# Nanobody variants against an HTH hxlR-type protein

The target is an HTH hxlR-type domain-containing protein from unclassified Theionarchaea, possibly a single domain of it.

Target sequence: MEDTQEKEPLKILFSKGTKEMLAFTVEKGAVRHKDLLQFGNPHLVNGRLQYLYSHGLLQHHFVKDDARREWYEPTEKGRKVLTCMLYLEEVVVRDFAGPCHVLAGDR

Starting nanobody, numbered sequentially along the chain: EVQLVESGGGLVQTGGSLRLSCTASGSLSNFLEMGWYRQVPGTQYELVAGIDSGDSTNYEDSVKGRFTISRDNAKNTLYLQMNSLKPEDTGMYYCAGAHKRLVRVSWGQGTQVTVSS

Computed backbone of the complex, before any changes:
């Protein structure tokens, strides 16, 4: 049963390691599970990957005959979310005026 | 460490034009998006114009049709062409962008634009 509505969609997004894993994947273009262990233990990394994949921020790739051949790539949604997170940090530490700026909302 | 250095500001009369440049110490490909912001000292920052990696642009309503953001990836330089300048455009103009390797927004030190009536 797929849960189509997340009660707290930002909780894991702002949890330890999530931003760093997303940013690293965006920088590298493709990463494997072991590449992400620099950001936390395997249990933490697995949970963050499940969140990122299930919300479409990363794309999961898997070789059918070899379960050890998995990797993740960033999506356009993932790049957009990362950008929004970084500017949210700026809004916290600086005073901005005028209309709320959202690059994806340019119209 | 990435540095953004703005230039091209100055004093200009109402109706005049200026072209601002922002040169990065590294490749612009490391930015998820970049933009120009302005501030009158002691006040809030205001987004003026932004451009993403796919060249989609965004403008503050008050500058739309008068200002044009662009970039030259070969020169690692972001531009802001400012036409039909008004006294209300006076302020310190900053270049900034979300840097994917530093995982933060990087800011330049600013260039002053002063528009006399």
């Amino acid at each position: 049963m797929e849960d189509t509505q997340e009660k707290e969609p930002l909780k894991i997004l702002f949890s330890k390691g999530t931003k760093e894993m997303l940013a690293f994947t965006v920088e590298k273009g493709a990463v494997r599970h072991k590449d992400l262990l620099q950001f936390g233990n395997p249990h933490l990394v697995n949970g963050r990957l499940q969140y990122l994949y299930s919300h479409g921020l990363l794309q999961h790739h898997f070789v059918k005959d070899d379960a050890r051949r998995e990797w993740y790539e960033p999506t356009e949604k993932g790049r957009k979310v990362l950008t929004c997170m970084l500017y949210l940090e700026e809004v916290v530490v600086r005073d901005f005026a005028g209309p709320c700026h959202v690059l994806a909302g340019d119209r | 460490e990435v540095q953004l250095v703005e230039s091209g500001g100055g004093l200009v009369q109402t109706g005049g034009s200026l072209r601002l440049s922002c040169t990065a110490s590294g490749s612009l490909s490391n930015f998820l998006e970049m933009g120009w912001y302005r501030q009158v000292p002691g006040t809030q920052y205001e987004l003026v114009a932004g451009i993403d990696s796919g060249d989609s642009t965004n403008y503050e309503d008050s500058v739309k049709g008068r200002f044009t953001i662009s970039r030259d990836n070969a020169k690692n330089t972001l531009y802001l062409q400012m036409n039909s300048l008004k006294p209300e455009d006076t302020g310190m103009y900053y270049c900034a962008g979300a840097h994917k390797r530093l995982v933060r927004v990087s800011w330049g030190q600013g260039t002053q634009v002063t528009v006399s009536s």

All structures and effects here are predictions, and none comes from a binding measurement.

## Variant 1

Q: The binder's L32, in CDR1, rests against target L82, and its R101, in CDR3, forms a salt bridge with target E27. What do L32I and R101L do?

A: The variant is a much poorer predicted binder. I32 only grazes target T83, and L101 only grazes E27. Losing the charge pair probably hurts, though the two substitutions cannot be separated.

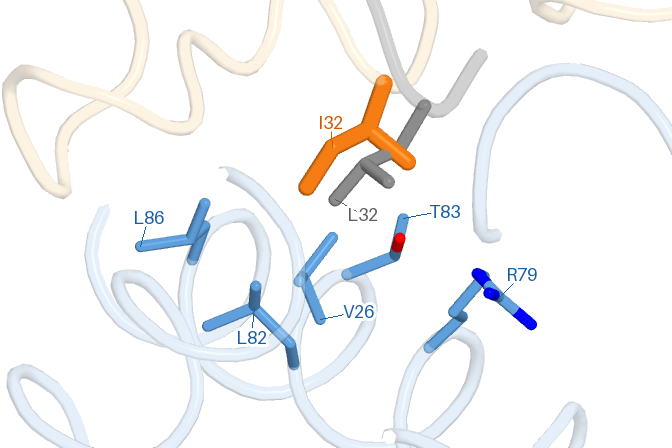
L32I near target V26, R79, L82, T83 and L86, with the old side chain gray, the new one orange and target residues blue. In every panel, a dashed line is a polar contact in that particular model; some don't hold up in repeat predictions, and the text doesn't count them.

## Variant 2

Q: In CDR3, A96 lightly touches target Y87, and R104 lightly touches target L86. What follows from A96W and R104W?

A: The result is a much poorer predicted binder, with no reliable placement on the target. Two bulky indole rings may crowd the interface or distort the loop.

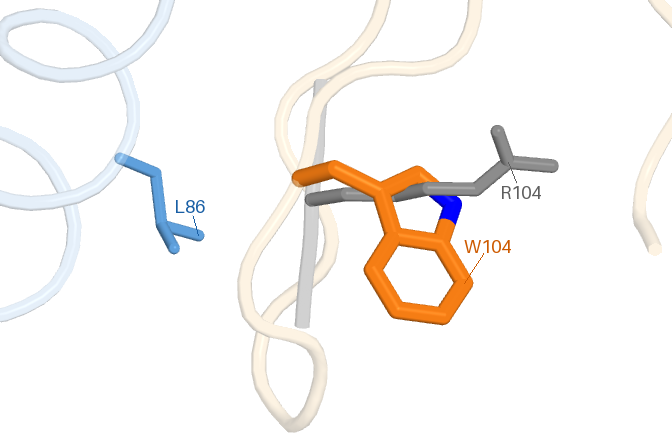
R104W near target L86, with the variant laid onto the earlier design's pose.

## Variant 3

Q: CDR3's A96 grazes target Y87, while V103 lies against target A23. How does A96L with V103A fare?

A: This is a poorer predicted binder. The binder's L96 meets target L103, and its A103 backbone hydrogen-bonds to target K19. Binder E33 gives up target Y87 for the backbone of target L103 and A104, suggesting a rearrangement that costs more than it gains.

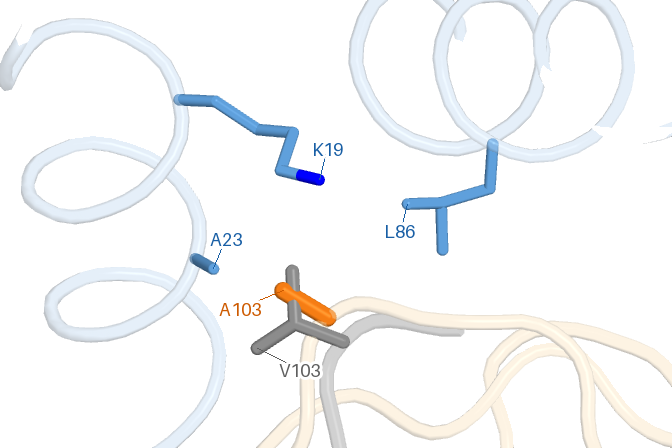
V103A beside target K19, A23 and L86.

## Variant 4

Q: E33 in CDR1 contacts target T83 and hydrogen-bonds to target Y87. S56 in CDR2 has no steady partner. What happens with E33L and S56N?

A: They give a poorer predicted binder. L33 contacts target T83, Y87 and A104, bonding to Y87 through its backbone, while N56 brushes target A104 and G105. Binder R101 loses its salt bridge, so the leucine may be shifting CDR3.

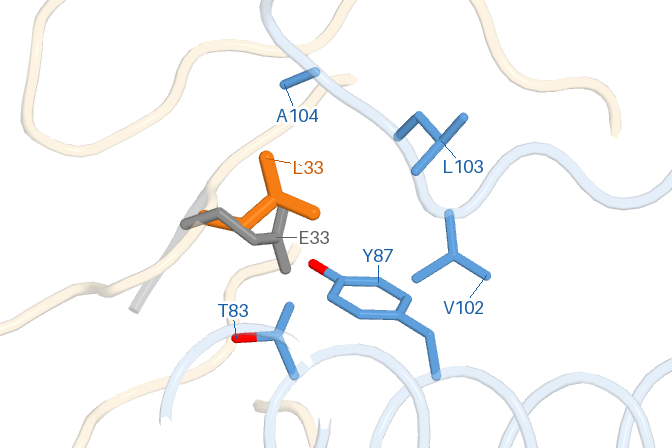
E33L among target T83, Y87, V102, L103 and A104.

## Variant 5

Q: N58 in CDR2 skims target loop residues V102 and L103, and binder A96 skims Y87. What is the effect of N58I and A96I?

A: A much poorer predicted binder results, and its position is uncertain. Either branched side chain could be responsible, and isoleucine also removes the hydrogen-bonding amide at binder position 58.

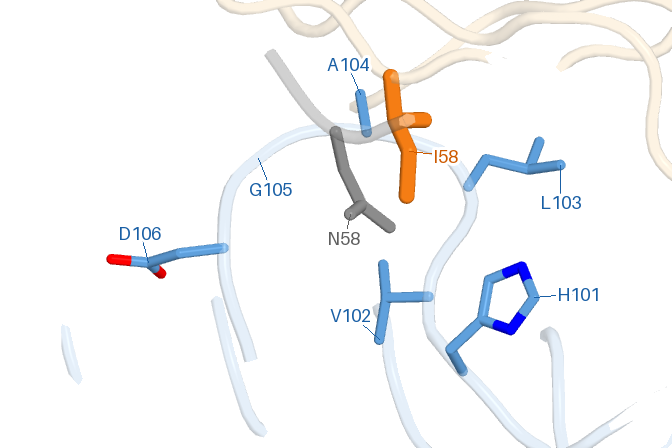
N58I beside target residues H101 through D106.

## Variant 6

Q: Binder L32 contacts target L82, and CDR3's V105 sits against target L86, Y87 and E90. What comes of L32I and V105L?

A: Although both substitutions are conservative, the variant is a much poorer predicted binder and has no dependable binding mode. Leucine may overfill the space that valine occupies against the helix, but L32I could contribute too.

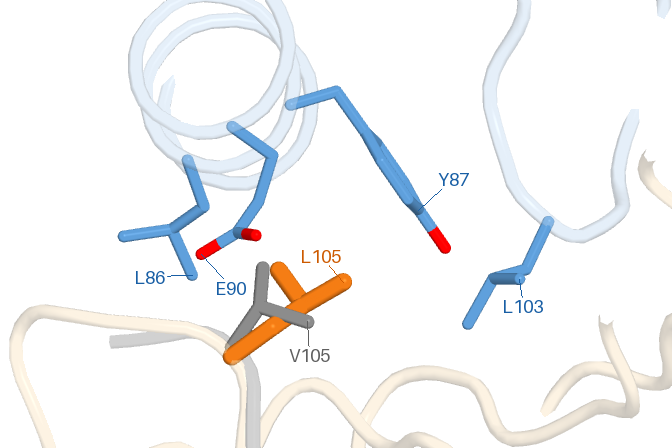
V105L near target L86, Y87, E90 and L103.

## Variant 7

Q: Binder E33 contacts target T83 and Y87, and binder N58 just reaches target V102 and L103. How do E33Y and N58F compare?

A: The pair makes a much poorer predicted binder that cannot be placed with confidence. The rings may leave too little room for the target's terminal loop.

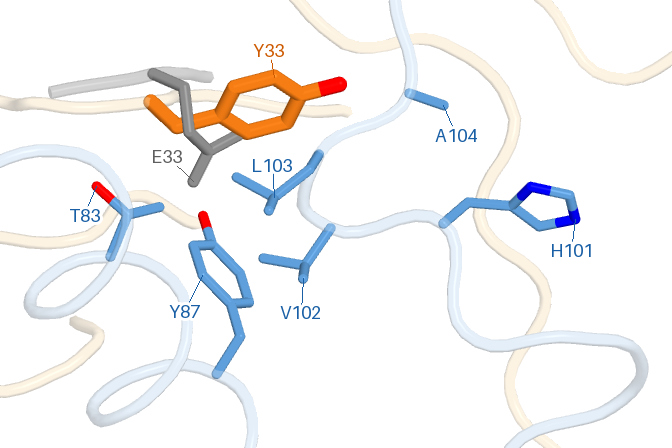
E33Y near target T83, Y87 and H101 through A104.

## Variant 8

Q: Binder S56 has no lasting contact, and binder V103 rests on target A23. What do S56N and V103S bring?

A: The variant is a poorer predicted binder. N56 brushes target A104 and G105, S103 only skims target K19, A23 and L86, and the binder's R101 salt bridge disappears. Serine probably lacks the nonpolar bulk to hold CDR3 against the helix.

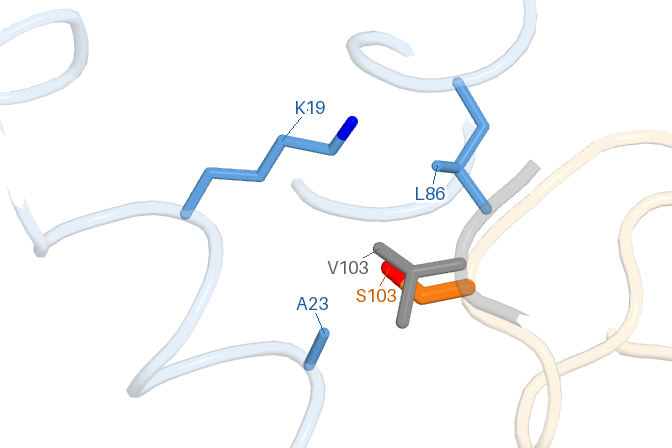
V103S beside target K19, A23 and L86.

## Variant 9

Q: A96 and G97, neighbors in CDR3, both lightly touch target Y87. What happens with A96M and G97M?

A: This is a much poorer predicted binder, without a trustworthy pose. Long side chains may not fit here, and replacing glycine restricts the backbone.

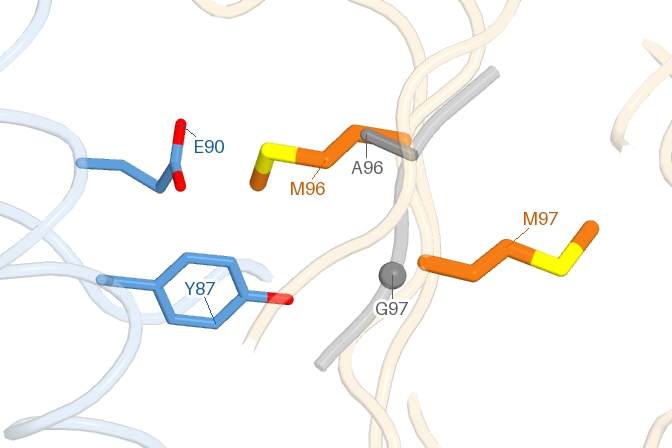
A96M and G97M near target Y87 and E90.

## Variant 10

Q: G50 in CDR2 has no steady target contact, while A98 in CDR3 grazes target T83, L86 and Y87. How do G50L and A98T fare?

A: Together they yield a much poorer predicted binder whose placement is unresolved. Threonine may crowd the helix, or leucine may disturb the nanobody's own surface.

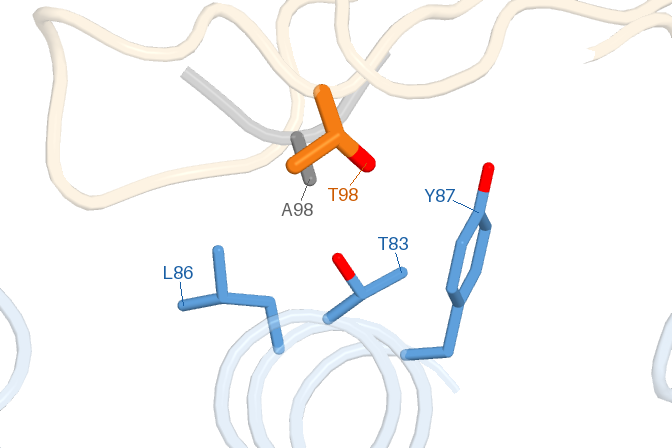
A98T facing target T83, L86 and Y87.

## Variant 11

Q: Binder A98 skims target T83, L86 and Y87, and binder V103 contacts target A23. What do A98G and V103T do?

A: The outcome is a much poorer predicted binder, with no settled position. Each substitution removes a methyl group, which plausibly weakens nonpolar contact, and glycine may also loosen CDR3.

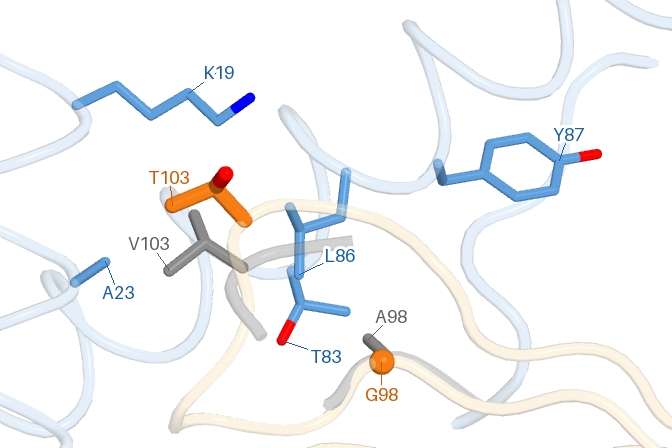
V103T and A98G near target K19, A23, T83, L86 and Y87.

## Variant 12

Q: Binder L32 touches target L82, and binder R101 pairs with target E27. What follows from L32I and R101I?

A: The variant is a poorer predicted binder. I32 contacts target V26 and L82, and I101 lies against E27 but cannot form a salt bridge. The setback is smaller than in variant 1, which shares L32I, so isoleucine appears to suit position 101 better than leucine does.

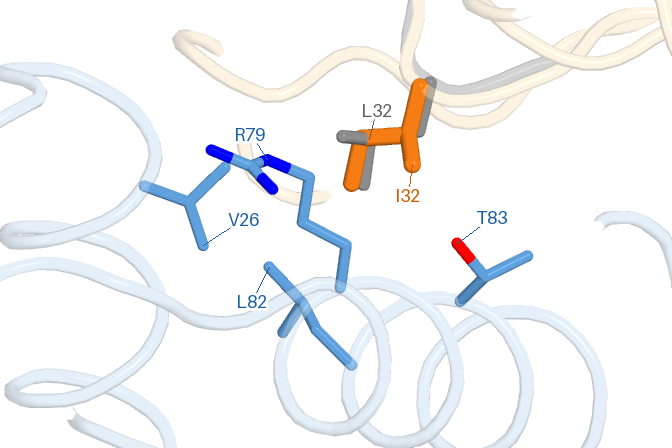
L32I near target V26, R79, L82 and T83.

## Variant 13

Q: Binder N58 brushes target V102 and L103, and binder A96 brushes Y87. What is the effect of N58R and A96D?

A: These charges produce a much poorer predicted binder, and no convincing complex emerges. Aspartate may be costly to bury near the tyrosine, or arginine may be too long beside the target loop.

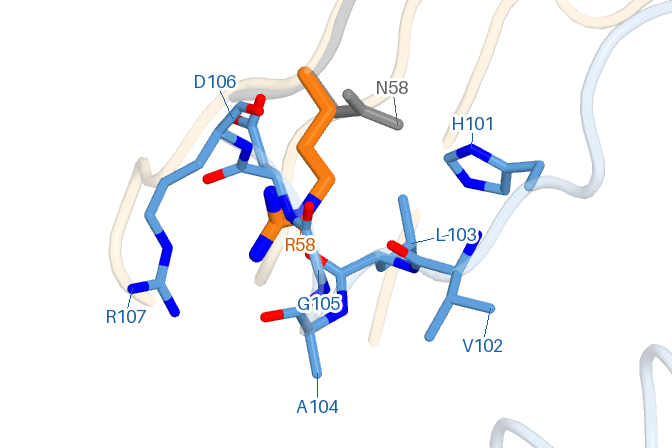
N58R near target H101 through R107, with the variant laid onto the earlier design's pose.

## Variant 14

Q: Binder E33 contacts target T83 and hydrogen-bonds to Y87. In CDR3, K100 lies against target V26 and E27. What comes of E33N and K100A?

A: The variant is a better predicted binder and becomes the best design so far, so both substitutions carry forward. N33 keeps the Y87 hydrogen bond and contacts target L103, while A100 retains V26. Binder L32, A98 and W107 gain contact with target R79, L86 and E90, respectively. Shorter, uncharged side chains may allow a closer fit, though neither substitution can take the credit alone.

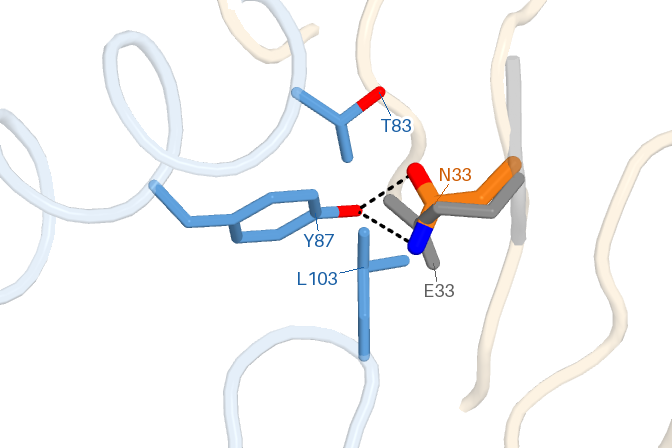
E33N beside target T83, Y87 and L103.

## Variant 15

Q: In the best design so far, N58 hydrogen-bonds to the backbone of target A104 and touches G105, while A96 grazes target Y87. What do N58K and A96Y do?

A: They make a much poorer predicted binder that lacks a reliable pose. Lysine may disrupt the bond to the target loop, and tyrosine may be too large for position 96.

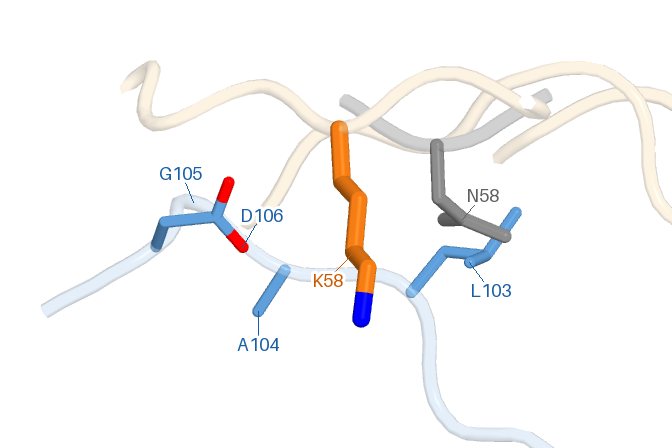
N58K beside target L103 through D106.

## Variant 16

Q: In CDR3, G97 just reaches target Y87, and H99 just reaches target L86. How do G97A and H99P fare?

A: This is a much poorer predicted binder. A97 has no steady contact, P99 still grazes L86, and binder A98, between them, loses its hold on L86 and Y87. Both substitutions restrict the backbone and probably reshape the loop.

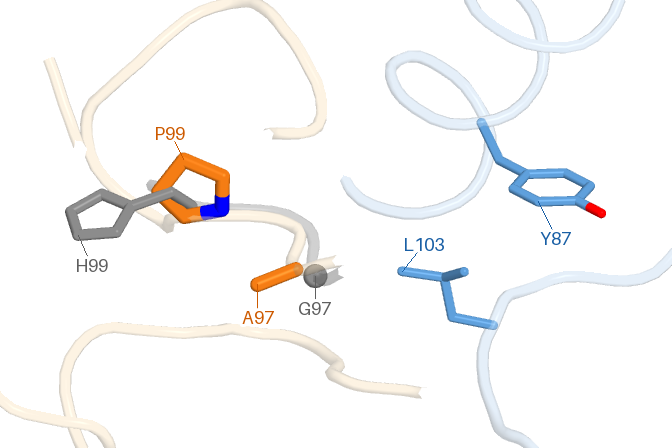
G97A and H99P near target Y87 and L103.

## Variant 17

Q: Binder L32 now contacts target R79, L82 and T83, and binder A98 rests on target L86 and Y87. What happens with L32H and A98F?

A: A much poorer predicted binder results, with its placement in doubt. Phenylalanine probably overfills the alanine's space, and polar histidine may suit L82 less well than leucine does.

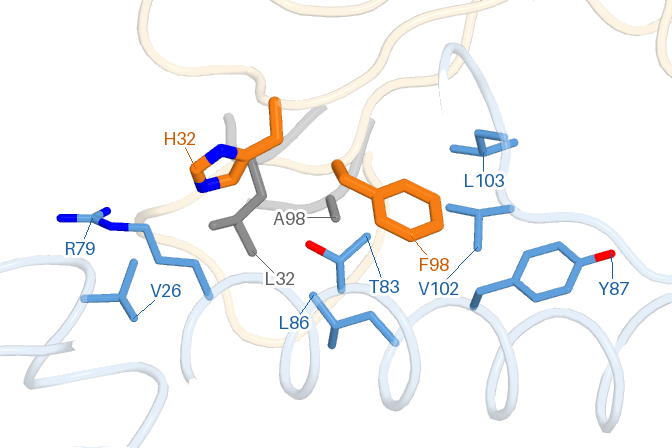
A98F and L32H near target V26, R79, T83, L86, Y87, V102 and L103.

## Variant 18

Q: Binder S56 has no stable partner, and binder H99 skims target L86. What follows from S56N and H99N?

A: The pair gives a better predicted binder, which becomes the best design so far. N56 brushes target G105 and N99 brushes L86, contacts too light to explain the gain. S56N also appears in the poorer variants 4 and 8, so its own contribution is unclear.

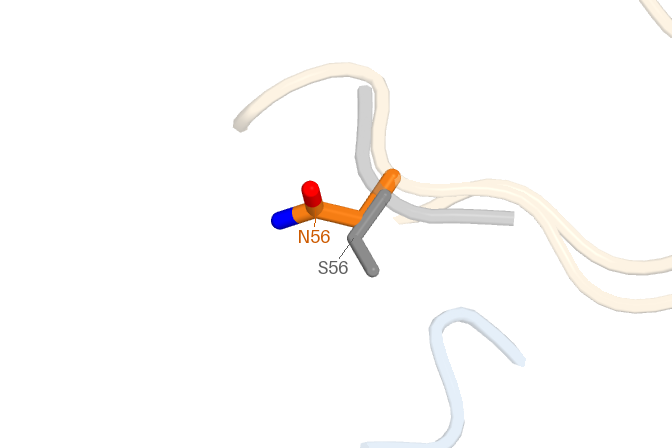
S56N, with no target residue close enough to be drawn.

## Variant 19

Q: Binder A100 contacts target V26 and E27, and binder V103 contacts target K19 and A23. What do A100F and V103W bring?

A: The variant is a poorer predicted binder. F100 keeps the same partners, and W103 reaches target E20, A23, F24 and F39 and hydrogen-bonds to E27. However, binder A98 loses contact with L86, and binder R101 with E27. The rings may gain surface by displacing the rest of CDR3.

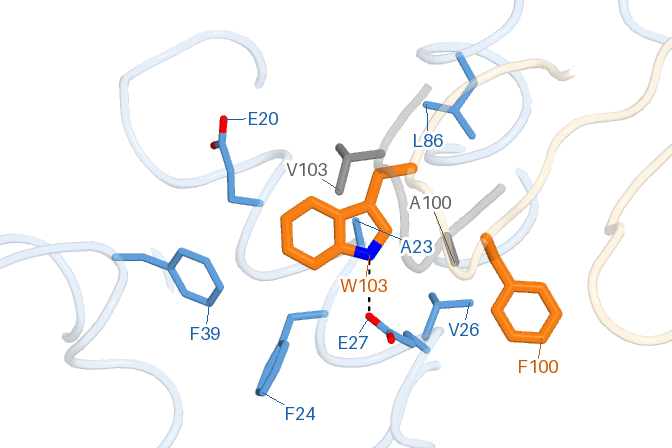
V103W and A100F near target E20, A23, F24, V26, E27, F39 and L86.

## What the predictions favor

The best design overall is variant 18, carrying E33N, S56N, H99N and K100A. It is a better predicted binder than the starting nanobody, with a moderately confident interface.

Final sequence: EVQLVESGGGLVQTGGSLRLSCTASGSLSNFLNMGWYRQVPGTQYELVAGIDSGDNTNYEDSVKGRFTISRDNAKNTLYLQMNSLKPEDTGMYYCAGANARLVRVSWGQGTQVTVSS

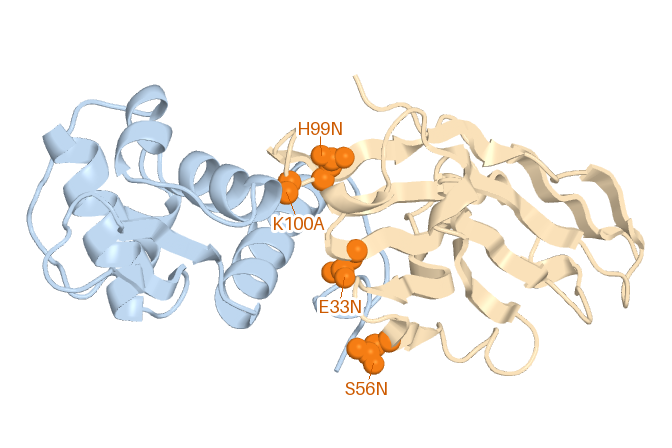
The final complex, with the target pale blue, the binder pale orange and side chains that differ from the start as orange spheres.

Against the target's helices, the predictions favor compact nonpolar side chains. Binder L32 covers target R79, L82 and T83, while binder A98 and V105 flank L86 and Y87. Binder A100 meets target V26 and E27, and binder V103 meets K19 and A23. Arginine at binder position 101 seems preferable to leucine or isoleucine beside E27, although the final model shows contact without the salt bridge.

Beside the target's terminal loop, short polar side chains appear to suit. Binder N33 ends up against target A104, and binder N58 hydrogen-bonds to the backbone of target L103 and G105. The framework also carries much of the interface: binder Y37, Q44, Y45 and W107 surround target F96, and Y45 and W107 hydrogen-bond to target R94 and E90. These framework residues are never varied, so their importance is inferred from contacts.

The predictions disfavor enlarging binder A96 or G97 and replacing L32, N58, A98 or V103 with the residues tried. Every variant that adds an aromatic ring is a poorer predicted binder. Because all substitutions come in pairs, these preferences remain tentative for any single position.